# Redesigning a minibinder against an Asp23 family protein from *Lentzea*

The target is an Asp23 family, cell envelope-related protein from *Lentzea*; the sequence here may be one domain of it.

Target sequence: MAVTSDYVLPCGRDVEEVWEAIDLSDEHTRSCPHCAAVRESLLVLRAATDELVREEVEPPFDLVSRVMSAVRADVRRSDVVPLPGDGLARISTRAVAAVLRYAADGVDGVRARACRVEEAPESTVSDPVIEVELSIAITAGLVTHQAYDEVRRRVLAAASARIGVRLARLDLVVADVLEG

Starting binder, the first template: MSDIELLARLVLKYESRGYVLEEVVEPSDGFVVLFRNPASDDPRRAPILVRIPRFVFREIRERRRRR

The predicted pose of the binder on its target:
Amino acid sequence: MAVTSDYVLPCGRDVEEVWEAIDLSDEHTRSCPHCAAVRESLLVLRAATDELVREEVEPPFDLVSRVMSAVRADVRRSDVVPLPGDGLARISTRAVAAVLRYAADGVDGVRARACRVEEAPESTVSDPVIEVELSIAITAGLVTHQAYDEVRRRVLAAASARIGVRLARLDLVVADVLEG
Amino acid sequence: MSDIELLARLVLKYESRGYVLEEVVEPSDGFVVLFRNPASDDPRRAPILVRIPRFVFREIRERRRRR
Repeated sequence: MAVTSDYVLPCGRDVEEVWEAIDLSDEHTRSCPHCAAVRESLLVLRAATDELVREEVEPPFDLVSRVMSAVRADVRRSDVVPLPGDGLARISTRAVAAVLRYAADGVDGVRARACRVEEAPESTVSDPVIEVELSIAITAGLVTHQAYDEVRRRVLAAASARIGVRLARLDLVVADVLEG
Repeated sequence: MSDIELLARLVLKYESRGYVLEEVVEPSDGFVVLFRNPASDDPRRAPILVRIPRFVFREIRERRRRR
């Protein structure tokens, strides 16, 4: 029973398991796109924590104030989705869209354009679910089924592994064809 | 050292790597932080979303006490 983690990846691992085993290399972590995506973020976090542990210098006096101001941003917006957990925390759909666009940009010849994110009607605080319409531009000569499949795979992995929400529907639209 | 103070220090480490703080959310088990790199022409340096569970803050406090 994993009552201390509200973020379980589609592969069955939670983020705490990935963190605890971050230096281990087993067959699952090498081949799972969900674990790979979250591990990438956790490696940066671990590097930052290691530096902080050794740090002797006090931070600028206004740093805590800047962080607290960012926490309070957009609290009244209706364009948010719940994060896994106790259901009190929400993140803007704009932030979600940025993460998904970045995932799509990682595919050769693909440039993300518009990304619309909405909480799906079946979404709950314990099982957050989104609907996405993603417009992309593709370099001429690279418009293939493989490119589409790769975009879908990366966007799905980013939604689950980086954000913690399940993607119920992804409408992928080619909005432009770029000259190479 | 409080979790907020530790979070602020972690944010500073990300900022030193070129990231810009965009959004912070505080679920009961920690923080979720969005960073951007608006000065980068490299899409691979674009936004990251970082989940920082409470146990990470406890680990930092324990390790600092030991030093």

Every structure and every binding outcome below comes from a structure prediction model; none was measured in a laboratory.

## Strand 3 and helix 1 of the binder

The first step makes two changes in the binder's third strand: Pro47 to Ser and Ile52 to Lys. The pair is predicted to bind far more weakly, so the template stays as it was. In the template, Pro47 rests against the target's Ala98 and Ile52 against its Leu45. The model gives no reliable placement for the altered binder, so its new contacts can't be read. A likely problem is the charged lysine facing greasy Leu45, though the two changes aren't separated.

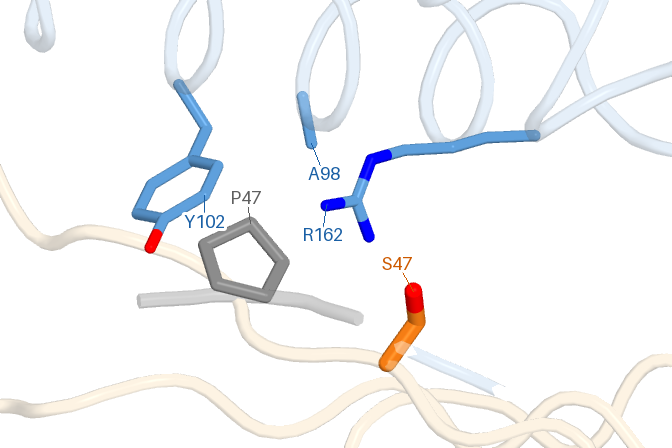
Pro47 to Ser, with the variant laid onto the earlier design's pose: old side chain gray, new one orange, and target residues Ala98, Tyr102 and Arg162 blue. Only one of the repeated predictions is pictured each time, with dashes for its possible hydrogen bonds; the discussion ignores those that don't recur across predictions.

The next step changes Glu15 to Trp in helix 1 and Ile52 to Leu in strand 3. Predicted affinity is about level with the template, and neither change is kept. Trp15 gives up the salt bridge from Glu15 to the target's Arg66 and hardly meets that residue. Leu52 still covers the target's Leu45, probably because leucine and isoleucine are so alike in size and greasiness. Elsewhere, small gains and losses are mixed.

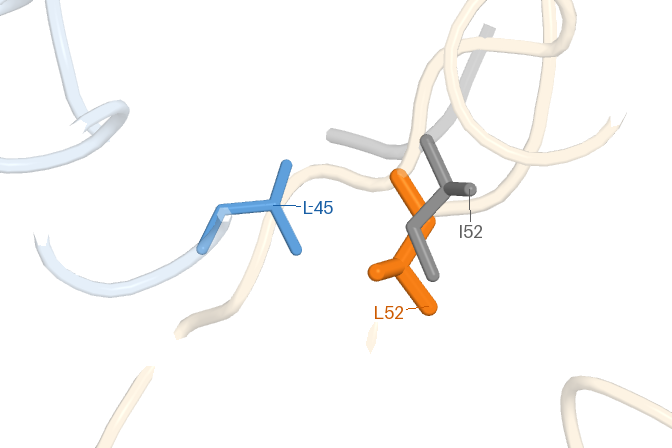
Ile52 to Leu, beside the target's Leu45.

Now three changes arrive together: Ala8 to Val and Lys13 to Tyr in helix 1, and Val24 to Ile in strand 1. The trio is predicted to bind more tightly, and all three enter the template. Val8 keeps the target's Leu63 and Val64 and adds Pro59 and Val67. Ile24 holds on to Ala70 and Val71 and also reaches Val67. Tyr13 still lies along Ala48 and Glu51, but the lysine's salt bridge to Glu55 is gone. The extra greasy surface at 8 and 24 may outweigh that loss; the step can't say which change matters most.

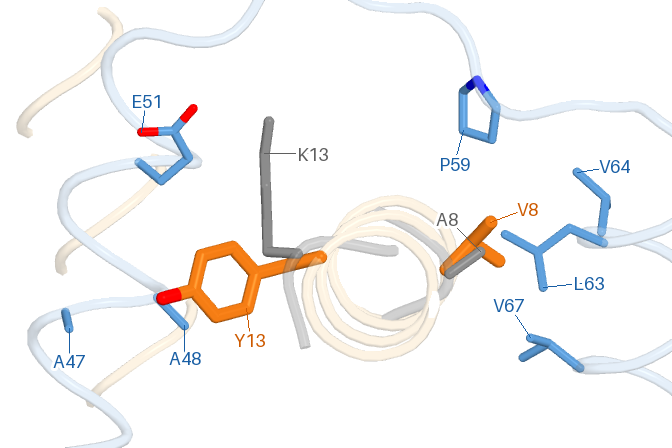
Lys13 to Tyr and Ala8 to Val, with target residues Ala47, Ala48, Glu51, Pro59, Leu63, Val64 and Val67.

## Helix 2 and the nearby loops

This step changes Tyr13 to His in helix 1, plus Arg58 to Met and Arg64 to Phe in helix 2. Together they are predicted to destabilize the complex, and the template is unchanged. His13 keeps Ala48 and Glu51 of the target and gains a hydrogen bond to Glu55. Met58 loses the arginine's salt bridge to the target's Glu16 and finds no steady partner. Phe64 covers Leu52 and Val53, but the salt bridge to Glu56 and the hydrogen bonds to the backbone of Leu52 and Glu55 disappear. The lost charge pairing with an acidic part of the target is a plausible cause.

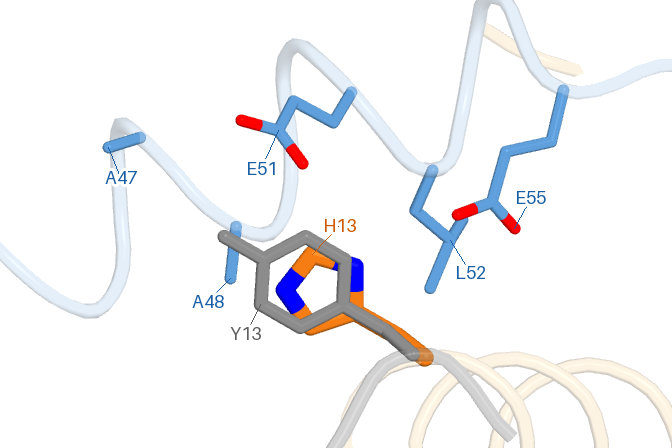
Tyr13 to His, with target residues Ala47, Ala48, Glu51, Leu52 and Glu55.

Three more changes follow: Glu26 to Ile in a loop, Val32 to Pro in strand 2 and Phe55 to Trp in helix 2. The combination is computed to be strongly unfavorable, and the template stands. Trp55 keeps the target's Glu16 and Trp19 but loses Val15. Position 26 is only lightly in touch with Val71 and Ala89 before and after, while Pro32 loses the slight contact Val32 had with Leu83 and Ile91. Farther off, the binder's Glu22 drops its salt bridge to the target's Arg94. Proline generally suits a strand poorly, which may account for some of the damage.

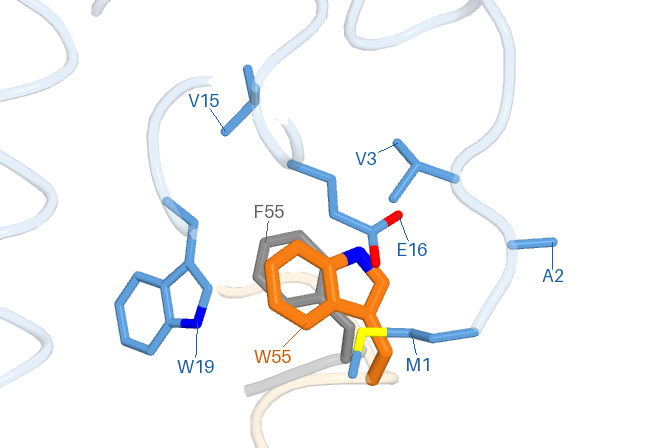
Phe55 to Trp, with target residues Met1, Ala2, Val3, Val15, Glu16 and Trp19.

Here Pro43 becomes Arg in a loop and Val56 becomes Ile in helix 2. Predicted affinity hardly moves, so the template keeps its own residues. Pro43 has only a loose contact with the target's Asp105 and Arg111, and Arg43 has no steady one. Ile56 covers Trp19 and Leu45 just as Val56 does. The near-tie fits a modest change in size that brings position 56 no new partner.

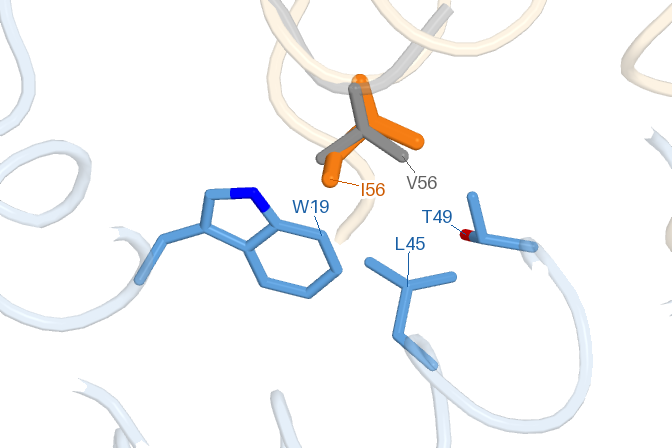
Val56 to Ile, with target residues Trp19, Leu45 and Thr49.

## Helix 1 and the central strands

The changes in this step are Ile4 to Tyr and Arg9 to Met in helix 1, and Phe31 to Met in strand 2. The model expects binding much like the template's, and none is carried forward. Tyr4 settles against the target's Met68, which Ile4 only grazes. Met9 keeps Leu52 and meets Glu55, but loses Pro59, the salt bridge to Glu58 and the hydrogen bond to the backbone of Val57. Met31 lets go of Val71. The gain at 4 may offset the losses, but the step doesn't separate them.

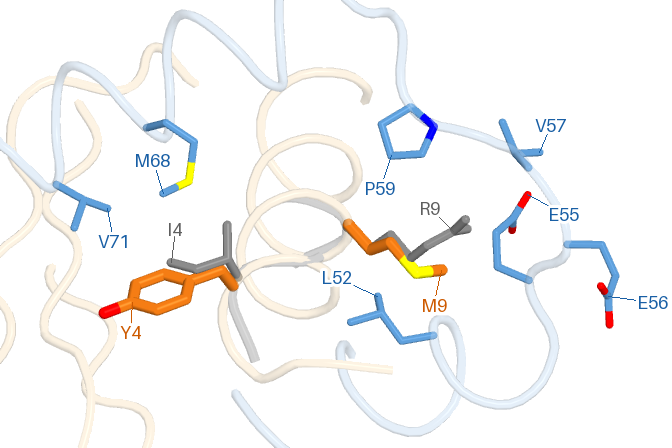
Arg9 to Met and Ile4 to Tyr, with target residues Leu52, Glu55, Glu56, Val57, Pro59, Met68 and Val71.

Next, Leu34 becomes Phe in strand 2 and Pro47 becomes Met in strand 3. This pair is predicted to stabilize the complex, and both changes join the template. Leu34 touches the target's Ala95; Phe34 covers Ala95 and Ala98. Met47 stays on Ala98, as Pro47 did. The backbone of the binder's Leu49 also gains a hydrogen bond to the target's Arg162. A broad aromatic ring probably suits this small, greasy alanine surface, though the credit is shared.

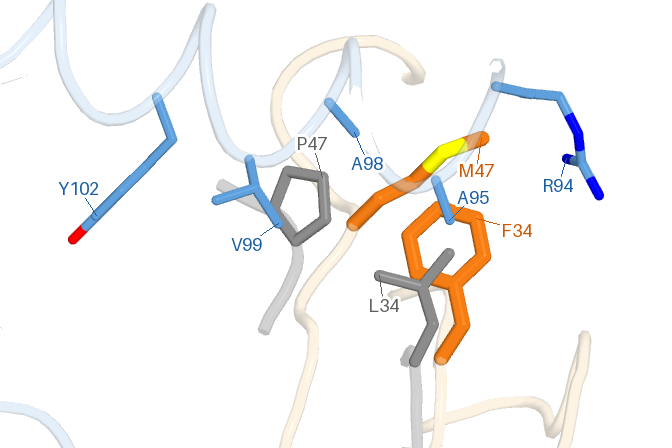
Leu34 to Phe and Pro47 to Met, with target residues Arg94, Ala95, Ala98, Val99 and Tyr102.

Val11 to Thr in helix 1 and Arg51 to Ala in strand 3 come as a pair. Predicted affinity decreases, and the template is kept. Thr11 still meets the target's Val67 and adds Leu63. Ala51 loses Tyr7 and the arginine's hydrogen bond to the backbone of Ile163, touching Met1 instead. Phe34 and Met47 also come away from Ala98. Alanine's short, nonpolar side chain can't replace what arginine does here, which is a reasonable though unisolated explanation.

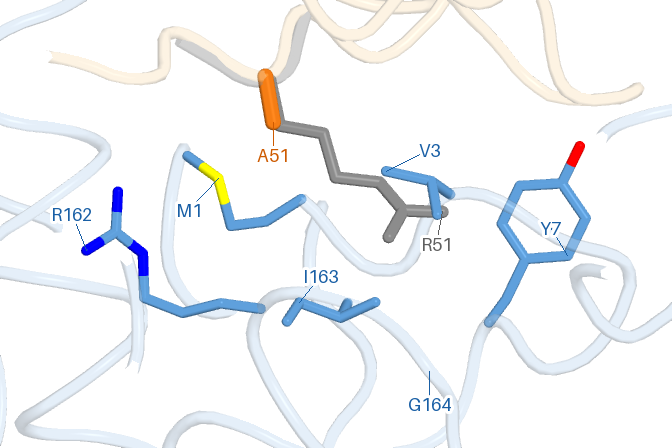
Arg51 to Ala, with target residues Met1, Val3, Tyr7, Arg162, Ile163 and Gly164.

The following step changes Glu22 and Glu23 to Leu in strand 1 and Phe34 to Val in strand 2. It is predicted to bind more weakly, leaving the template alone. Leu22 has no steady contact where Glu22 formed a salt bridge to the target's Arg94. Leu23 loses the hydrogen bonds to the side chain and backbone of Ser92. Val34 no longer reaches Ala95 or Ala98. Lost polar partners and a smaller side chain at 34 could each contribute.

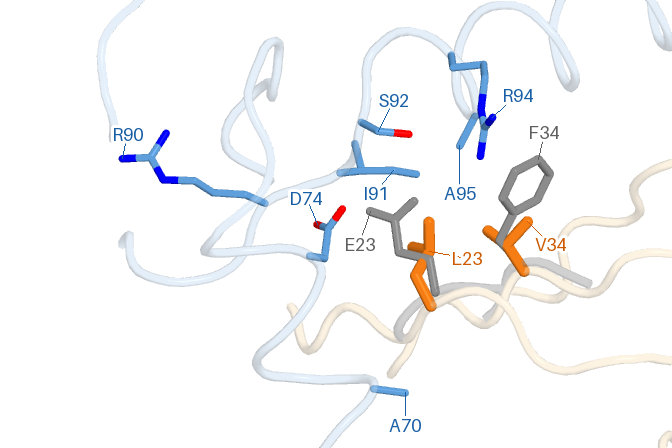
Glu23 to Leu and Phe34 to Val, with target residues Ala70, Asp74, Arg90, Ile91, Ser92, Arg94 and Ala95.

Two neighbors in strand 3 change next: Met47 to Glu and Ile48 to Leu. Predicted affinity increases, and both are carried forward. Glu47 remains against the target's Ala98 and adds a salt bridge to Arg101. Leu48 touches Val44, where Ile48 has no steady contact. The new pairing of opposite charges is a likely contributor, but Leu48 may help too.

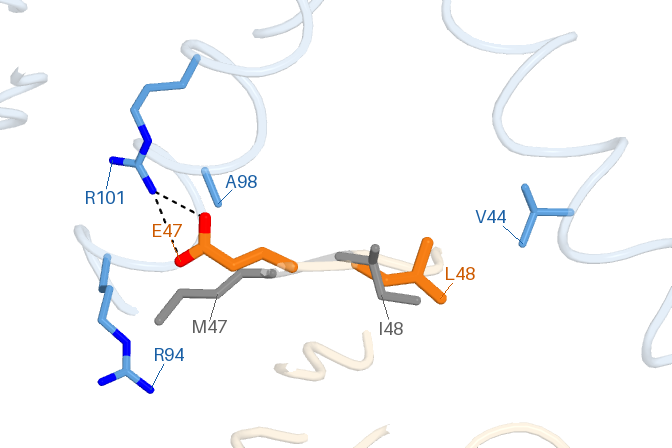
Met47 to Glu and Ile48 to Leu, with target residues Val44, Arg94, Ala98 and Arg101.

## The edges of the interface and its core

Ile4 to Phe in helix 1 and Val32 to Trp in strand 2 make up this step. The complex is predicted to be about as stable as before, and the template doesn't change. Phe4 covers the target's Val67 and Met68, and Trp32 lies against Leu83, Ile91 and Ile163. Yet the binder's Arg51 loses its hydrogen bond to the backbone of Ile163, and Leu49 leaves Ile163 as well. The large tryptophan may gain its contacts at its neighbors' expense.

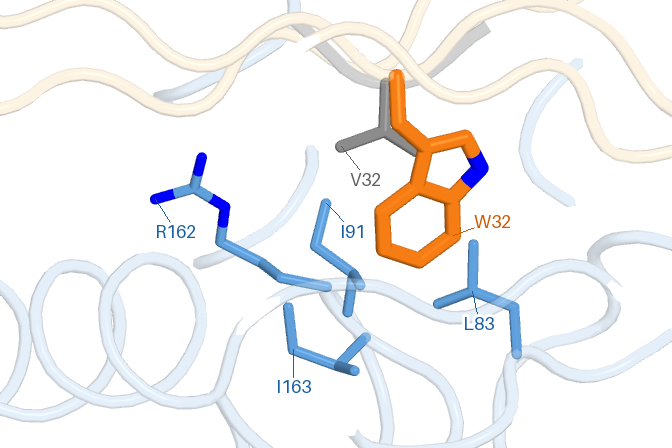
Val32 to Trp, with target residues Leu83, Ile91, Arg162 and Ile163.

Leu10 to Trp and Val11 to Tyr in helix 1 are now joined by Val32 to Ala in strand 2. The trio is predicted to bind far more weakly and is dropped. Trp10 keeps the target's Leu52 but loses Ala48. Tyr11 trades Val67 for Leu63. Ala32 keeps the same light contacts as Val32. Arg9 also loses its salt bridge to Glu58. Two bulky rings side by side may be too large for this part of the helix.

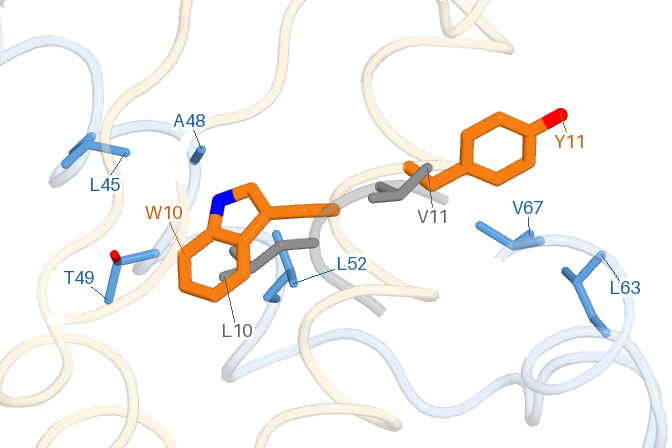
Leu10 to Trp and Val11 to Tyr, with target residues Leu45, Ala48, Thr49, Leu52, Leu63 and Val67.

This step combines Ile4 to Phe in helix 1 with Asp29 to Ser and Asp41 to Pro in loops. Predicted affinity is essentially unchanged, and the template keeps its residues. Phe4 meets the target's Val64, Val67 and Met68. Ser29 stays beside Asp6, as Asp29 does, and position 41 has no steady contact either way. The contacts don't explain why the added ring at 4 brings no predicted gain.

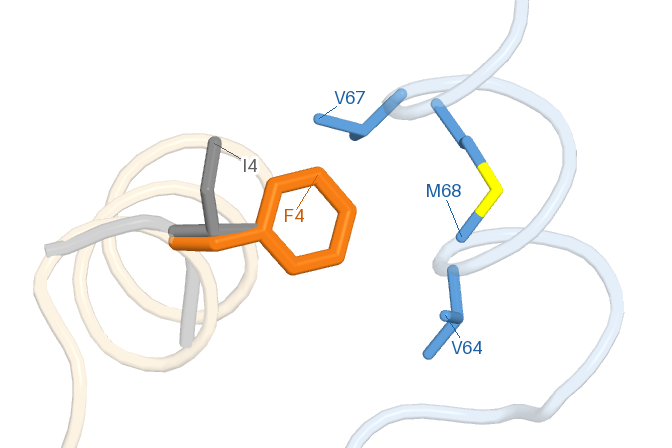
Ile4 to Phe, with target residues Val64, Val67 and Met68.

Finally, Phe34 becomes His in strand 2 and Arg51 becomes Tyr in strand 3. The pair is computed to be highly unfavorable, and neither change is kept. His34 loses the target's Ala95 and Ala98 and only skims Arg101. Tyr51 keeps Tyr7 and adds Tyr102 and Arg162, but not the hydrogen bond to the backbone of Ile163. A smaller, more polar ring at 34 probably covers the alanines less well; the share due to 51 is unknown.

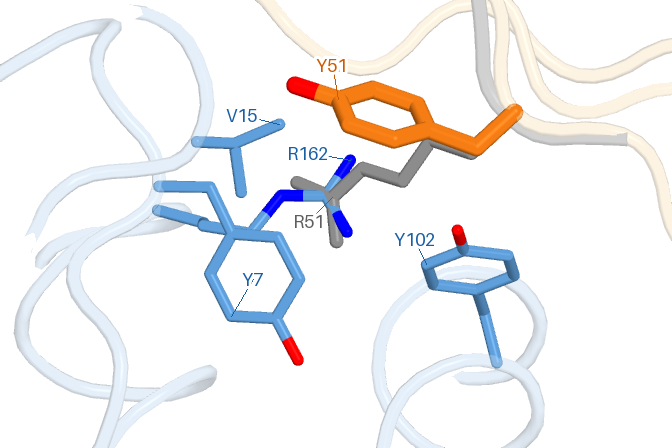
Arg51 to Tyr, with the old binder laid onto the new pose and target residues Tyr7, Val15, Tyr102 and Arg162.

The best design is therefore the template holding Val8, Tyr13, Ile24, Phe34, Glu47 and Leu48. It is predicted to bind far more tightly than the starting binder.

Final binder sequence: MSDIELLVRLVLYYESRGYVLEEIVEPSDGFVVFFRNPASDDPRRAELLVRIPRFVFREIRERRRRR

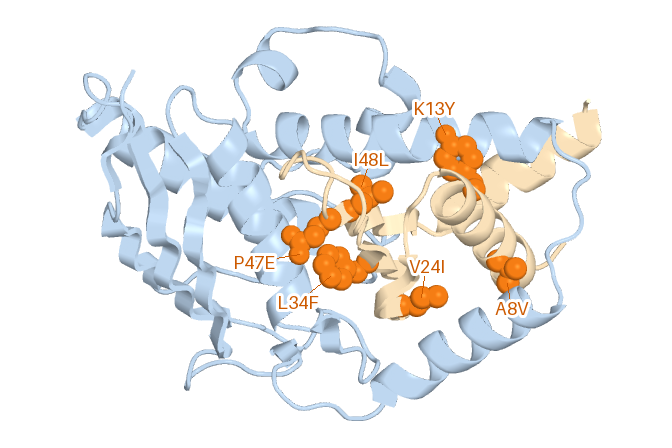
The whole final complex, with the target pale blue, the binder pale orange, and the side chains that differ from the start shown as orange spheres.

## What this target wants from a binder

The predictions favor a greasy helix 1 face, with Val8, Leu10 and Val11 set against the target's Ala48, Leu52, Leu63 and Val67. Medium-sized side chains look safer than large rings at 10 and 11. Ile24 extends this greasy contact from strand 1.

At 34, phenylalanine over Ala95 and Ala98 is favored; the steps with leucine, valine or histidine there all fare worse, always alongside other changes. At 47, glutamate can pair with Arg101 while staying on Ala98. At 52, a greasy residue suits Leu45, and lysine is a risk.

Charge matters around the rim. The predictions favor keeping Arg58 and Arg64 near acidic Glu16 and Glu56, Glu22 and Glu23 near Arg94 and Ser92, and Arg51 near Tyr7 and Ile163. These residues were replaced only in combinations, so their separate worth is uncertain.

Positions 4, 15, 29, 43 and 56 tolerate the changes tried with little predicted effect. Proline at 32 is best avoided, though it too was tested only in company.